# Tuning a minibinder against a DUF982 protein

The target, a DUF982 domain-containing protein from Phyllobacterium: MRDIPFKEVTVMTRRSGVVKGITSVMGAAEFILREWPGNPSERLDLASIALVKAYDGEISPDIARTTFIEAAKEADIYIEAAKSASNRQA

The starting binder, 90 residues long: MKIKLLDLKKSESLARVKFEYKGREFTALMLRDENGEPIPDLPILYPKGSPYVYIISSSDSDPRYWRIGADDLSEEDLEEIIRELVEIVQ

This is the structural model for those sequences.
Amino acid sequence: MRDIPFKEVTVMTRRSGVVKGITSVMGAAEFILREWPGNPSERLDLASIALVKAYDGEISPDIARTTFIEAAKEADIYIEAAKSASNRQA
Amino acid sequence: MKIKLLDLKKSESLARVKFEYKGREFTALMLRDENGEPIPDLPILYPKGSPYVYIISSSDSDPRYWRIGADDLSEEDLEEIIRELVEIVQ
Repeated sequence: MRDIPFKEVTVMTRRSGVVKGITSVMGAAEFILREWPGNPSERLDLASIALVKAYDGEISPDIARTTFIEAAKEADIYIEAAKSASNRQA
Repeated sequence: MKIKLLDLKKSESLARVKFEYKGREFTALMLRDENGEPIPDLPILYPKGSPYVYIISSSDSDPRYWRIGADDLSEEDLEEIIRELVEIVQ
């Protein structure tokens, strides 16, 4: 099965000071399912829906990326792209 | 089986299942363990066209347990769906 790449999104993990770069639709879905540090929310639901739709080809991966970023911002784990270059491994 | 399988795609860590249940189309994303076995905990379950998604934990200690939408599915329906998805993904 082929993953669907999108521009990297850097997020904080449950471990303080540890960040992760998310580069694909499947990577974002896996992060939500395994590691999401925040509470349930409407924005997380919207991100999950968008990832499903992007995987199915119903919407662009960039739309899914944007909704994932909004959920990450709500959970206060989003790291701005300009600043994240110094904090992440990729 | 109450689920009608429409499409199944698997990767090393994730399974995407498109199916019909009680006349509605759903997409599920399920984690797979290191042996490729589906993990029934915390699937993303999306009813097509819905403004929300279900994420269900089988663990009382997991803070990501989510309220199930009132208009579409009962907890009994969700348990039936998850059990059958585990059979399909194996």

The site is largely helical, with the target's Met26, Leu33, Ile49, Val52 and Tyr55 offering nonpolar surface among the charges of Glu30, Arg34, Asp45, Lys53 and Asp56. The binder meets it mainly with strands and their connecting loops. All structures and binding effects described here come from prediction rather than measurement. Each trial is compared with the template, the best design up to that point.

## Trial 1: Ile44Leu, Val53Tyr, Arg64Ile

With Ile44Leu, Val53Tyr and Arg64Ile, the binder is predicted to bind worse. In the template, Ile44 rests on the target's Leu33 and Ser48, Val53 lies against its Asp45 and Ile49, and Arg64 only grazes its Pro40. The variant cannot be placed reliably. Tyrosine may be too bulky for the valine's space, but any of the changes could be responsible.

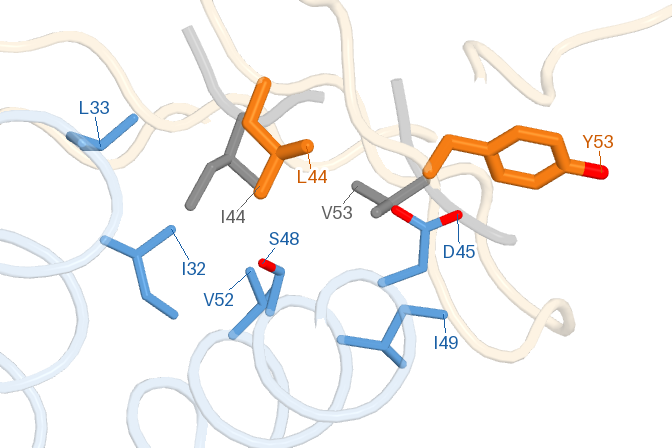
Ile44Leu and Val53Tyr overlaid on the template's pose near target Leu33, Ser48 and Ile49, with old side chains gray, new ones orange and target residues blue. Dashes in these pictures mark polar contacts in a single prediction; the discussion ignores those that don't recur across predictions.

## Trial 2: Lys9Leu, Lys18His

Predicted binding is weaker with Lys9Leu and Lys18His. The template's Lys9 leans on the target's Met1 and Tyr55, while Lys18 forms a salt bridge with its Asp56. Histidine is shorter and mostly neutral, so it would struggle to keep that pairing, although the variant's position is too uncertain to confirm this.

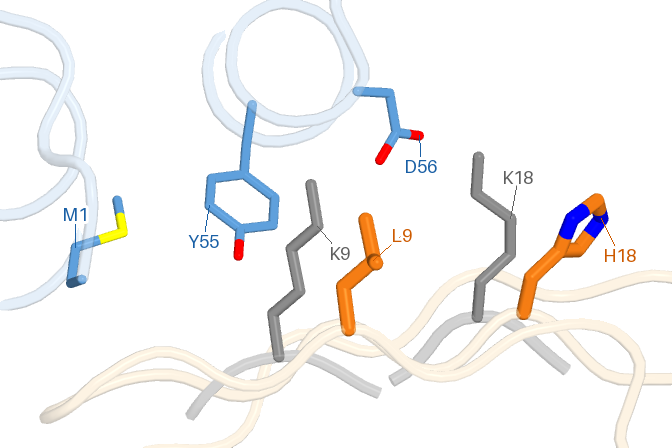
Lys9Leu and Lys18His with target Met1, Tyr55 and Asp56.

## Trial 3: Tyr54Phe

Tyr54Phe alone makes the modelled interaction weaker. Binder Tyr54, in the fifth strand, has no persistent contact with the target, yet removing its hydroxyl leaves the docking uncertain. The contacts offer no explanation.

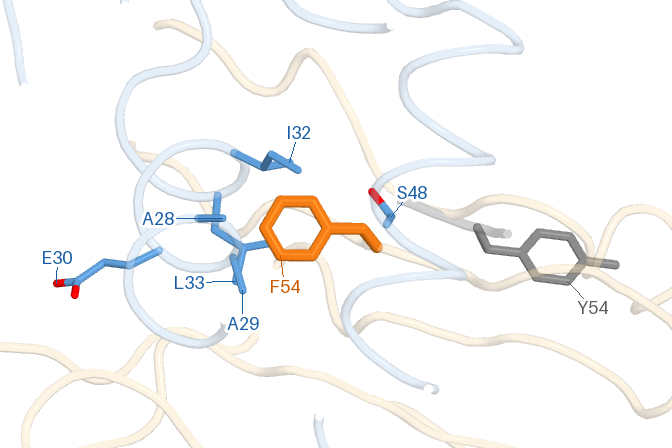
Tyr54Phe superposed on the template's pose near target Ile32, Leu33 and Ser48.

## Trial 4: Lys10Trp, Ser13Gln, Tyr46Ile

The combination of Lys10Trp, Ser13Gln and Tyr46Ile is predicted to bind worse. Before the changes, Lys10 brushes the target's Met1, Ser13 hydrogen-bonds to its Glu30, and Tyr46 spreads across its Ile49, Val52 and Lys53. No dependable arrangement emerges afterwards. Isoleucine probably cannot cover as much helix as the flat ring, though that change is not isolated.

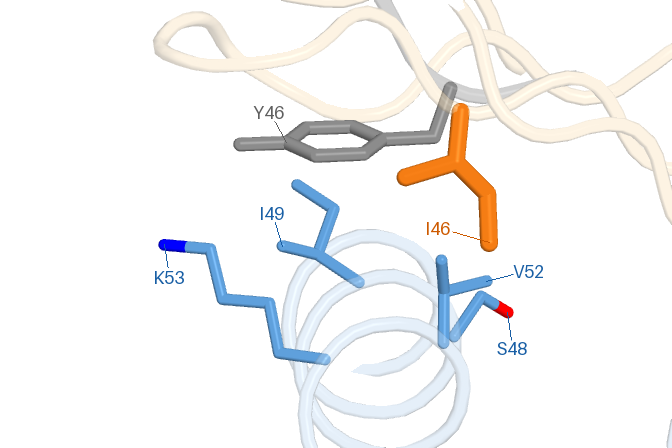
Tyr46Ile overlaid on the template's pose beside target Ile49, Val52 and Lys53.

## Trial 5: Leu29Asn, Ile44Met

Pairing Leu29Asn with Ile44Met gives weaker predicted binding. Both template residues sit centrally, Leu29 against the target's Val52 and Ile44 against its Leu33 and Ser48. A polar amide is a poor partner for valine, and methionine is more flexible than isoleucine. Either could explain why the variant has no well-defined placement.

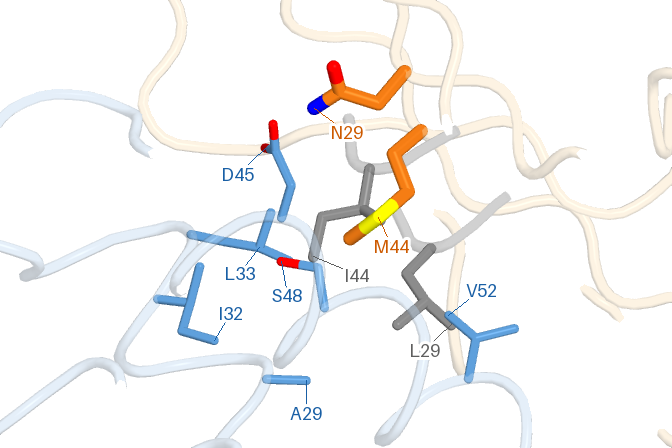
Leu29Asn and Ile44Met among target Leu33, Ser48 and Val52.

## Trial 6: Tyr52Leu, Arg64Glu

The modelled interaction gets weaker with Tyr52Leu and Arg64Glu. Both binder positions are peripheral: Tyr52 skims the target's Asp45 and Ile49, and Arg64 its Pro40. Such light contacts do little to explain the outcome, and the variant's binding mode is unresolved.

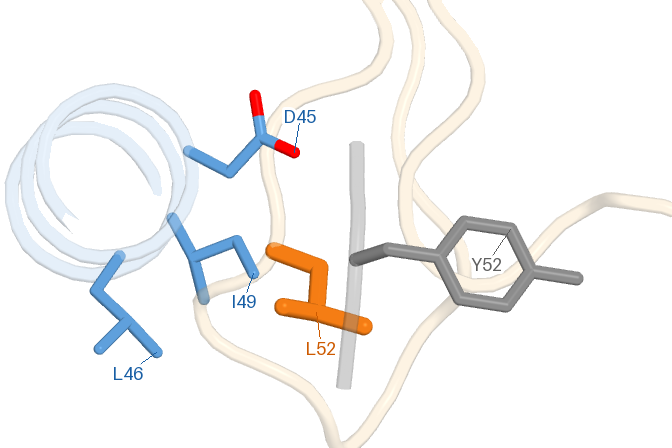
Tyr52Leu laid over the template's pose near target Asp45, Leu46 and Ile49.

## Trial 7: Arg16Ala, Tyr52Ile, Arg64His

Together, Arg16Ala, Tyr52Ile and Arg64His weaken predicted binding. The template's Arg16, in the second strand, lies against the target's Tyr55 and pairs with its Asp56. Alanine has neither that reach nor that charge, a plausible cost. However, the peripheral binder positions 52 and 64 change too, and the new complex is too uncertain to interpret.

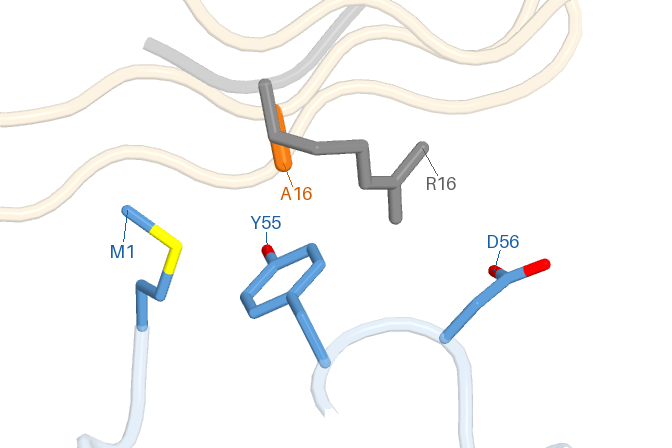
Arg16Ala beside target Tyr55 and Asp56.

## Trial 8: Leu31Gly

On its own, Leu31Gly is predicted to bind worse. Binder Leu31 reaches from the third strand to the target's Leu33 and Arg34, and without it no convincing docking is found. Glycine removes the nonpolar side chain and may also loosen the strand, so leucine could matter for both packing and structure.

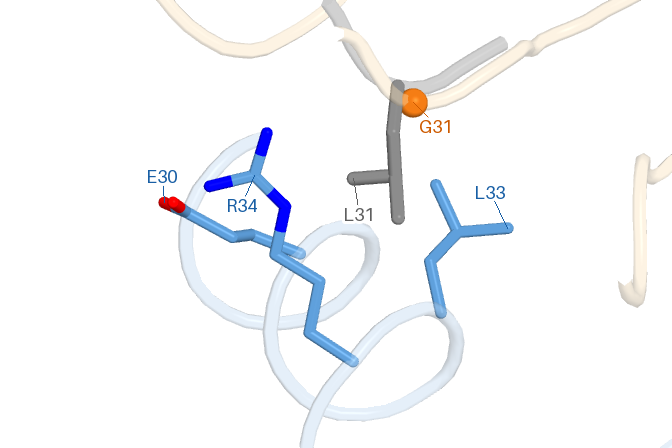
Leu31Gly facing target Glu30, Leu33 and Arg34.

## Trial 9: Pro51Asp, Ser58Pro

Predicted binding is stronger with Pro51Asp and Ser58Pro, and this variant becomes the template. Binder position 51 stays marginal, going from brushing the target's Leu46 and Ile49 to brushing its Asp45 and Ile49. Position 58 makes no lasting contact in either form. Elsewhere, binder Val53 gains target Ser48, while binder Tyr46 loses target Lys53. Both changes are in loops and involve proline, so altered backbone preferences may help, but the contacts do not establish a cause.

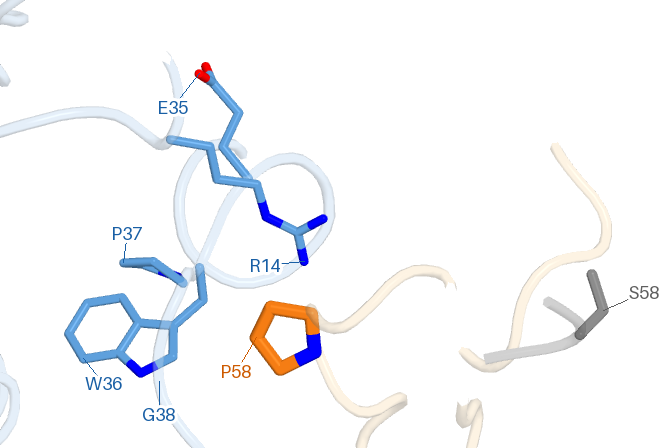
Ser58Pro, with the old binder superposed on the new pose, near target Trp36, Pro37 and Gly38.

## Trial 10: Lys10Ala, Arg16Lys, Val53Leu

A variant carrying Lys10Ala, Arg16Lys and Val53Leu is predicted to bind worse, and its placement is uncertain. The template's Lys10 hydrogen-bonds to target Met1 backbone to backbone, which alanine could in principle preserve. Lysine at 16 keeps the charge but lacks arginine's flat end for lying against target Tyr55. Binder Val53 nestles among the target's Asp45, Ser48 and Ile49, where leucine, like tyrosine earlier, may be too large.

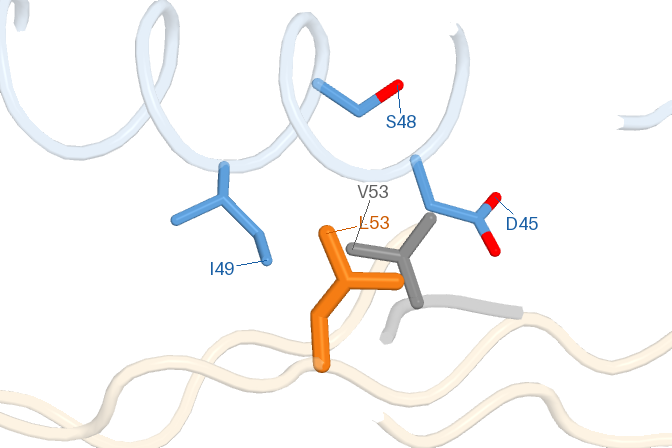
Val53Leu beside target Asp45, Ser48 and Ile49.

## Trial 11: Leu31Tyr, Ser59Asp

With Leu31Tyr and Ser59Asp, the modelled interaction gets much weaker. The template's Leu31 fits against the target's Glu30, Leu33 and Arg34, whereas Ser59 has no regular partner. The variant yields no trustworthy complex. Taken with the glycine trial, this suggests that position 31 suits a medium-sized nonpolar side chain, although the added aspartate may contribute.

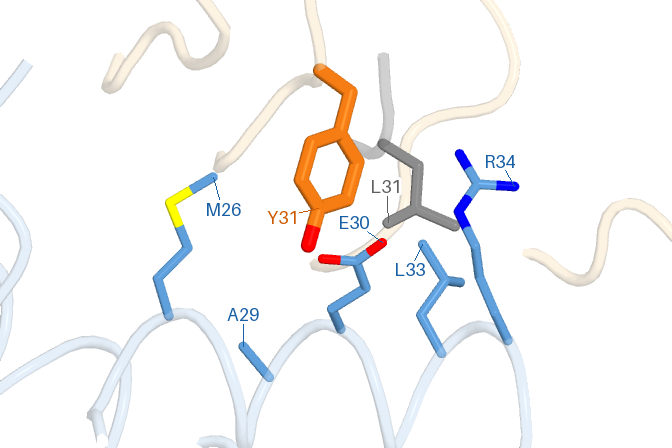
Leu31Tyr against target Glu30, Leu33 and Arg34.

## Trial 12: Lys9Arg, Leu14Asn, Val53Asn

Lys9Arg, Leu14Asn and Val53Asn make predicted binding far weaker. In the template, Lys9 contacts the target's Met1, Leu14 its Met1 and Met26, and Val53 the patch around its Ile49. Asparagine is costly to strip of water unless it finds hydrogen-bond partners, and methionine and isoleucine side chains offer little of that kind. This is a likely reason, though the variant's geometry remains undetermined.

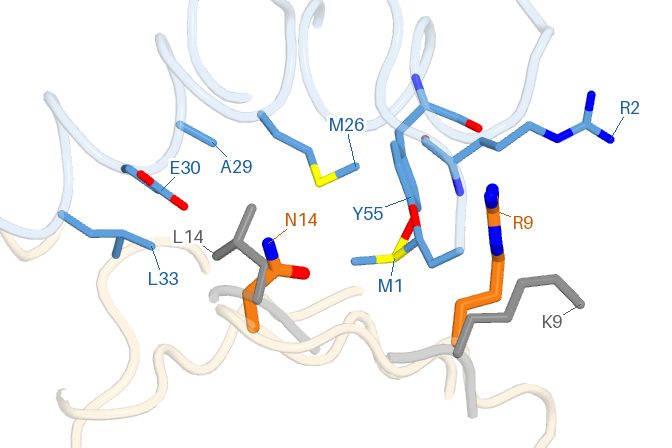
Lys9Arg and Leu14Asn overlaid on the template's pose near target Met1, Met26 and Tyr55.

## Trial 13: Arg16Phe, Asp60Asn

The binder with Arg16Phe and Asp60Asn is predicted to bind better, and both changes carry forward. Phe16 keeps the contact with target Tyr55 but gives up the salt bridge to target Asp56, and binder Lys9 now touches that tyrosine too. Binder position 60 has no stable contact before or after. A broad, flat side chain at 16 may matter more than charge, which would also fit the alanine and lysine variants, but Asp60Asn could share the credit.

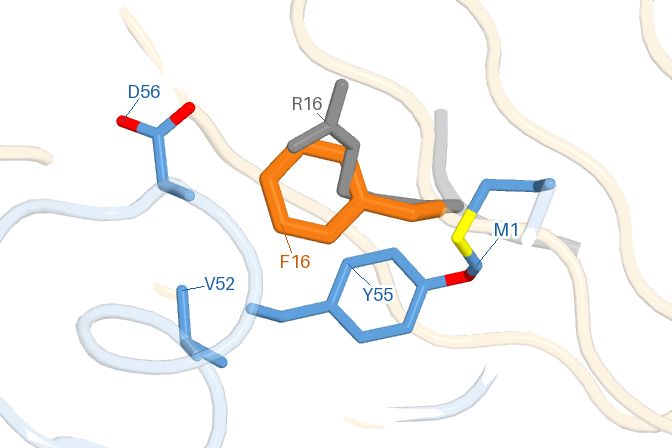
Arg16Phe beside target Val52, Tyr55 and Asp56.

## Trial 14: Ser11Asp, Phe16Ala

Predicted binding weakens with Ser11Asp and Phe16Ala. The binder shifts, and its residue 11 moves from target Met26 to target Met1. Ala16 still touches target Tyr55, but with far less surface to offer. Binder Thr27 gains a hydrogen bond to target Asp56, binder Arg32 a backbone hydrogen bond to target Arg34, and binder Tyr46 regains target Lys53. These additions evidently do not compensate, perhaps because the lost ring matters more.

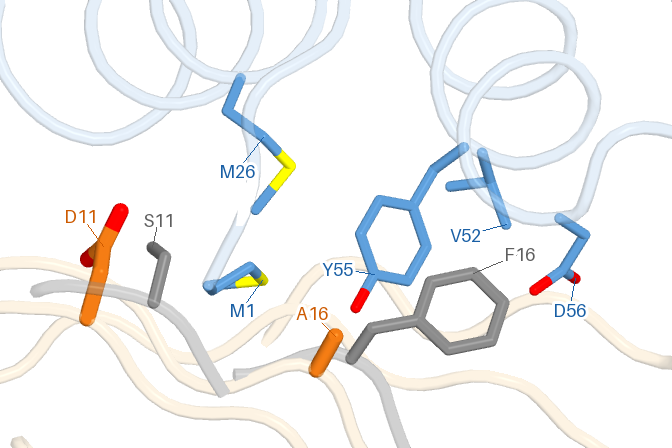
Ser11Asp and Phe16Ala with target Met1, Met26 and Tyr55.

## Trial 15: Leu42Gly

The modelled interaction gets stronger with Leu42Gly alone, making this the new template. Binder residue 42, in the loop before the fourth strand, only grazes target Leu33 as either leucine or glycine. Binder Leu29, however, now reaches that same leucine. Less bulk or a freer backbone may let the sheet settle more closely there.

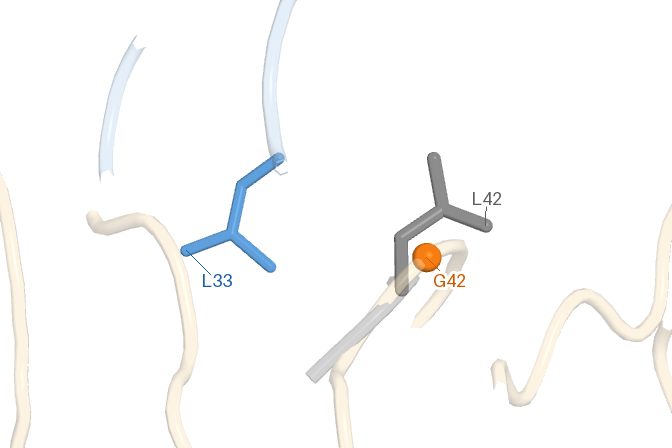
Leu42Gly near target Leu33.

## Trial 16: Ser11Glu, Ser13Asn, Asp51Pro

Combining Ser11Glu, Ser13Asn and Asp51Pro gives a variant predicted to bind much worse, with no reliable orientation. The template's Ser11 lightly touches the target's Met1 and Met26, Ser13 hydrogen-bonds to its Glu30, and Asp51 skirts its Asp45, Leu46 and Ile49. An acid at 11 again accompanies a loss, possibly because of the methionines or the nearby target Glu30. Restoring Pro51 also undoes part of trial 9, so the cause stays open.

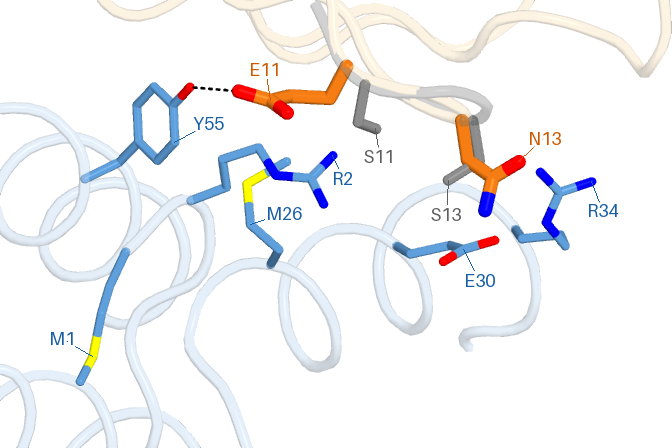
Ser11Glu and Ser13Asn near target Met1, Met26 and Glu30.

## Trial 17: Leu14Ile, Arg64Leu

Predicted binding is far weaker with Leu14Ile and Arg64Leu. Ile14 keeps target Met26 and adds target Leu33, while Leu64 loses the arginine's faint contact with the target's Asn39 and Pro40. The binder moves, separating its Leu29 from target Leu33, its Ile55 from target Pro40 and its Arg67 from a salt bridge with target Asp45. Isoleucine's branch near the backbone may force the shift, but every variant replacing Arg64 has also lost ground.

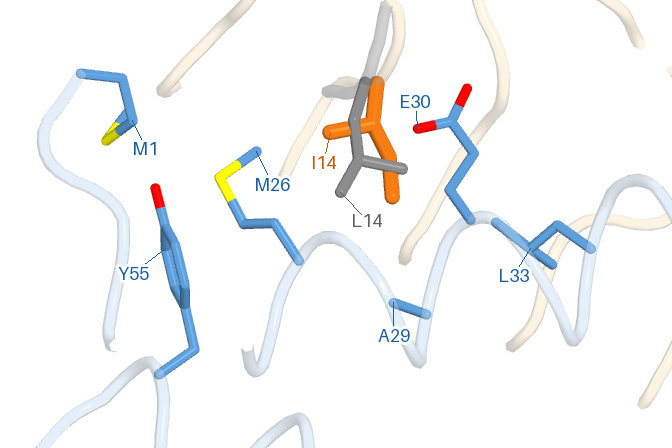
Leu14Ile among target Met26, Ala29 and Leu33.

## Trial 18: Ser13Lys, Pro43Val, Gly69Lys

With Ser13Lys, Pro43Val and Gly69Lys, the binder is predicted to bind better, and all are retained. Lys13 rests against target Glu30 in place of serine's hydrogen bond, and binder residue 43 still just brushes target Leu33. In the binder's helix, Lys69 forms a salt bridge with target Asp45, taking over from Arg67. Binder Tyr46 recovers target Lys53, binder Ile55 trades target Pro40 for target Leu44, and binder Leu29 leaves target Leu33. Positive charge near the target's acids plausibly helps, as might valine's preference for strands, but their shares cannot be separated.

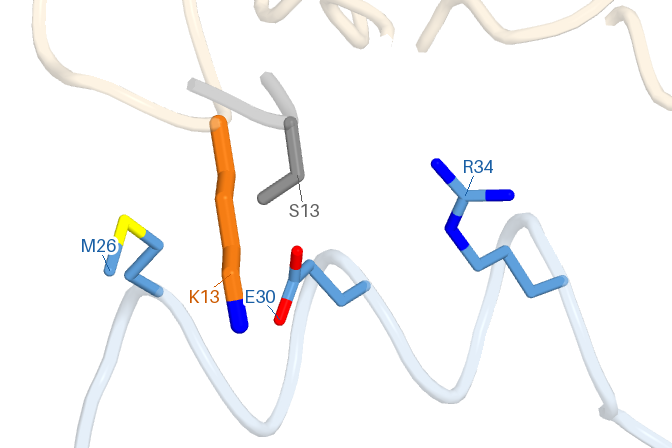
Ser13Lys beside target Met26, Glu30 and Arg34.

## What this target wants from a binder

The best design overall comes from trial 18: MKIKLLDLKKSEKLAFVKFEYKGREFTALMLRDENGEPIPDGVILYPKGSDYVYIISPSNSDPRYWRIKADDLSEEDLEEIIRELVEIVQ

It carries Ser13Lys, Arg16Phe, Leu42Gly, Pro43Val, Pro51Asp, Ser58Pro, Asp60Asn and Gly69Lys. Its modelled interface is confidently placed, and it is predicted to bind far better than the starting design.

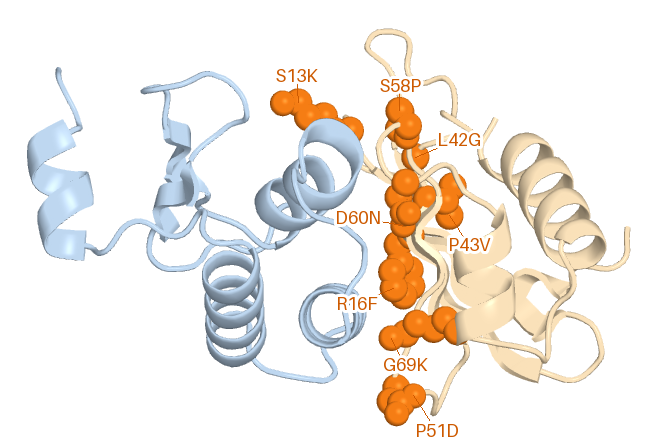
The final complex, with the target pale blue, the binder pale orange and side chains that differ from the start as orange spheres.

The predictions favor a closely fitted nonpolar center. On the binder, that means Leu14 against target Met26, Leu29 and Thr27 against target Val52, Leu31 and Ile44 around target Leu33, and a compact Val53 by target Ile49. Rings suit binder position 16, facing target Tyr55, and position 46, spanning the target's Ile49, Val52 and Lys53.

Around this center, they favor binder lysines beside the target's acids: Lys13 at Glu30, Lys18 at Asp56 and Lys69 at Asp45. Glycine at binder position 42 is the only improvement tied to a single change, and the loop pair Asp51 and Pro58 appears worth keeping.

They disfavor removing the binder's Leu31 side chain or Tyr54 hydroxyl. More tentatively, since these changes come in groups, they argue against asparagine in the nonpolar center, extra bulk at binder positions 31 and 53, alanine at 16, acids at 11, and replacing Leu14 or Arg64.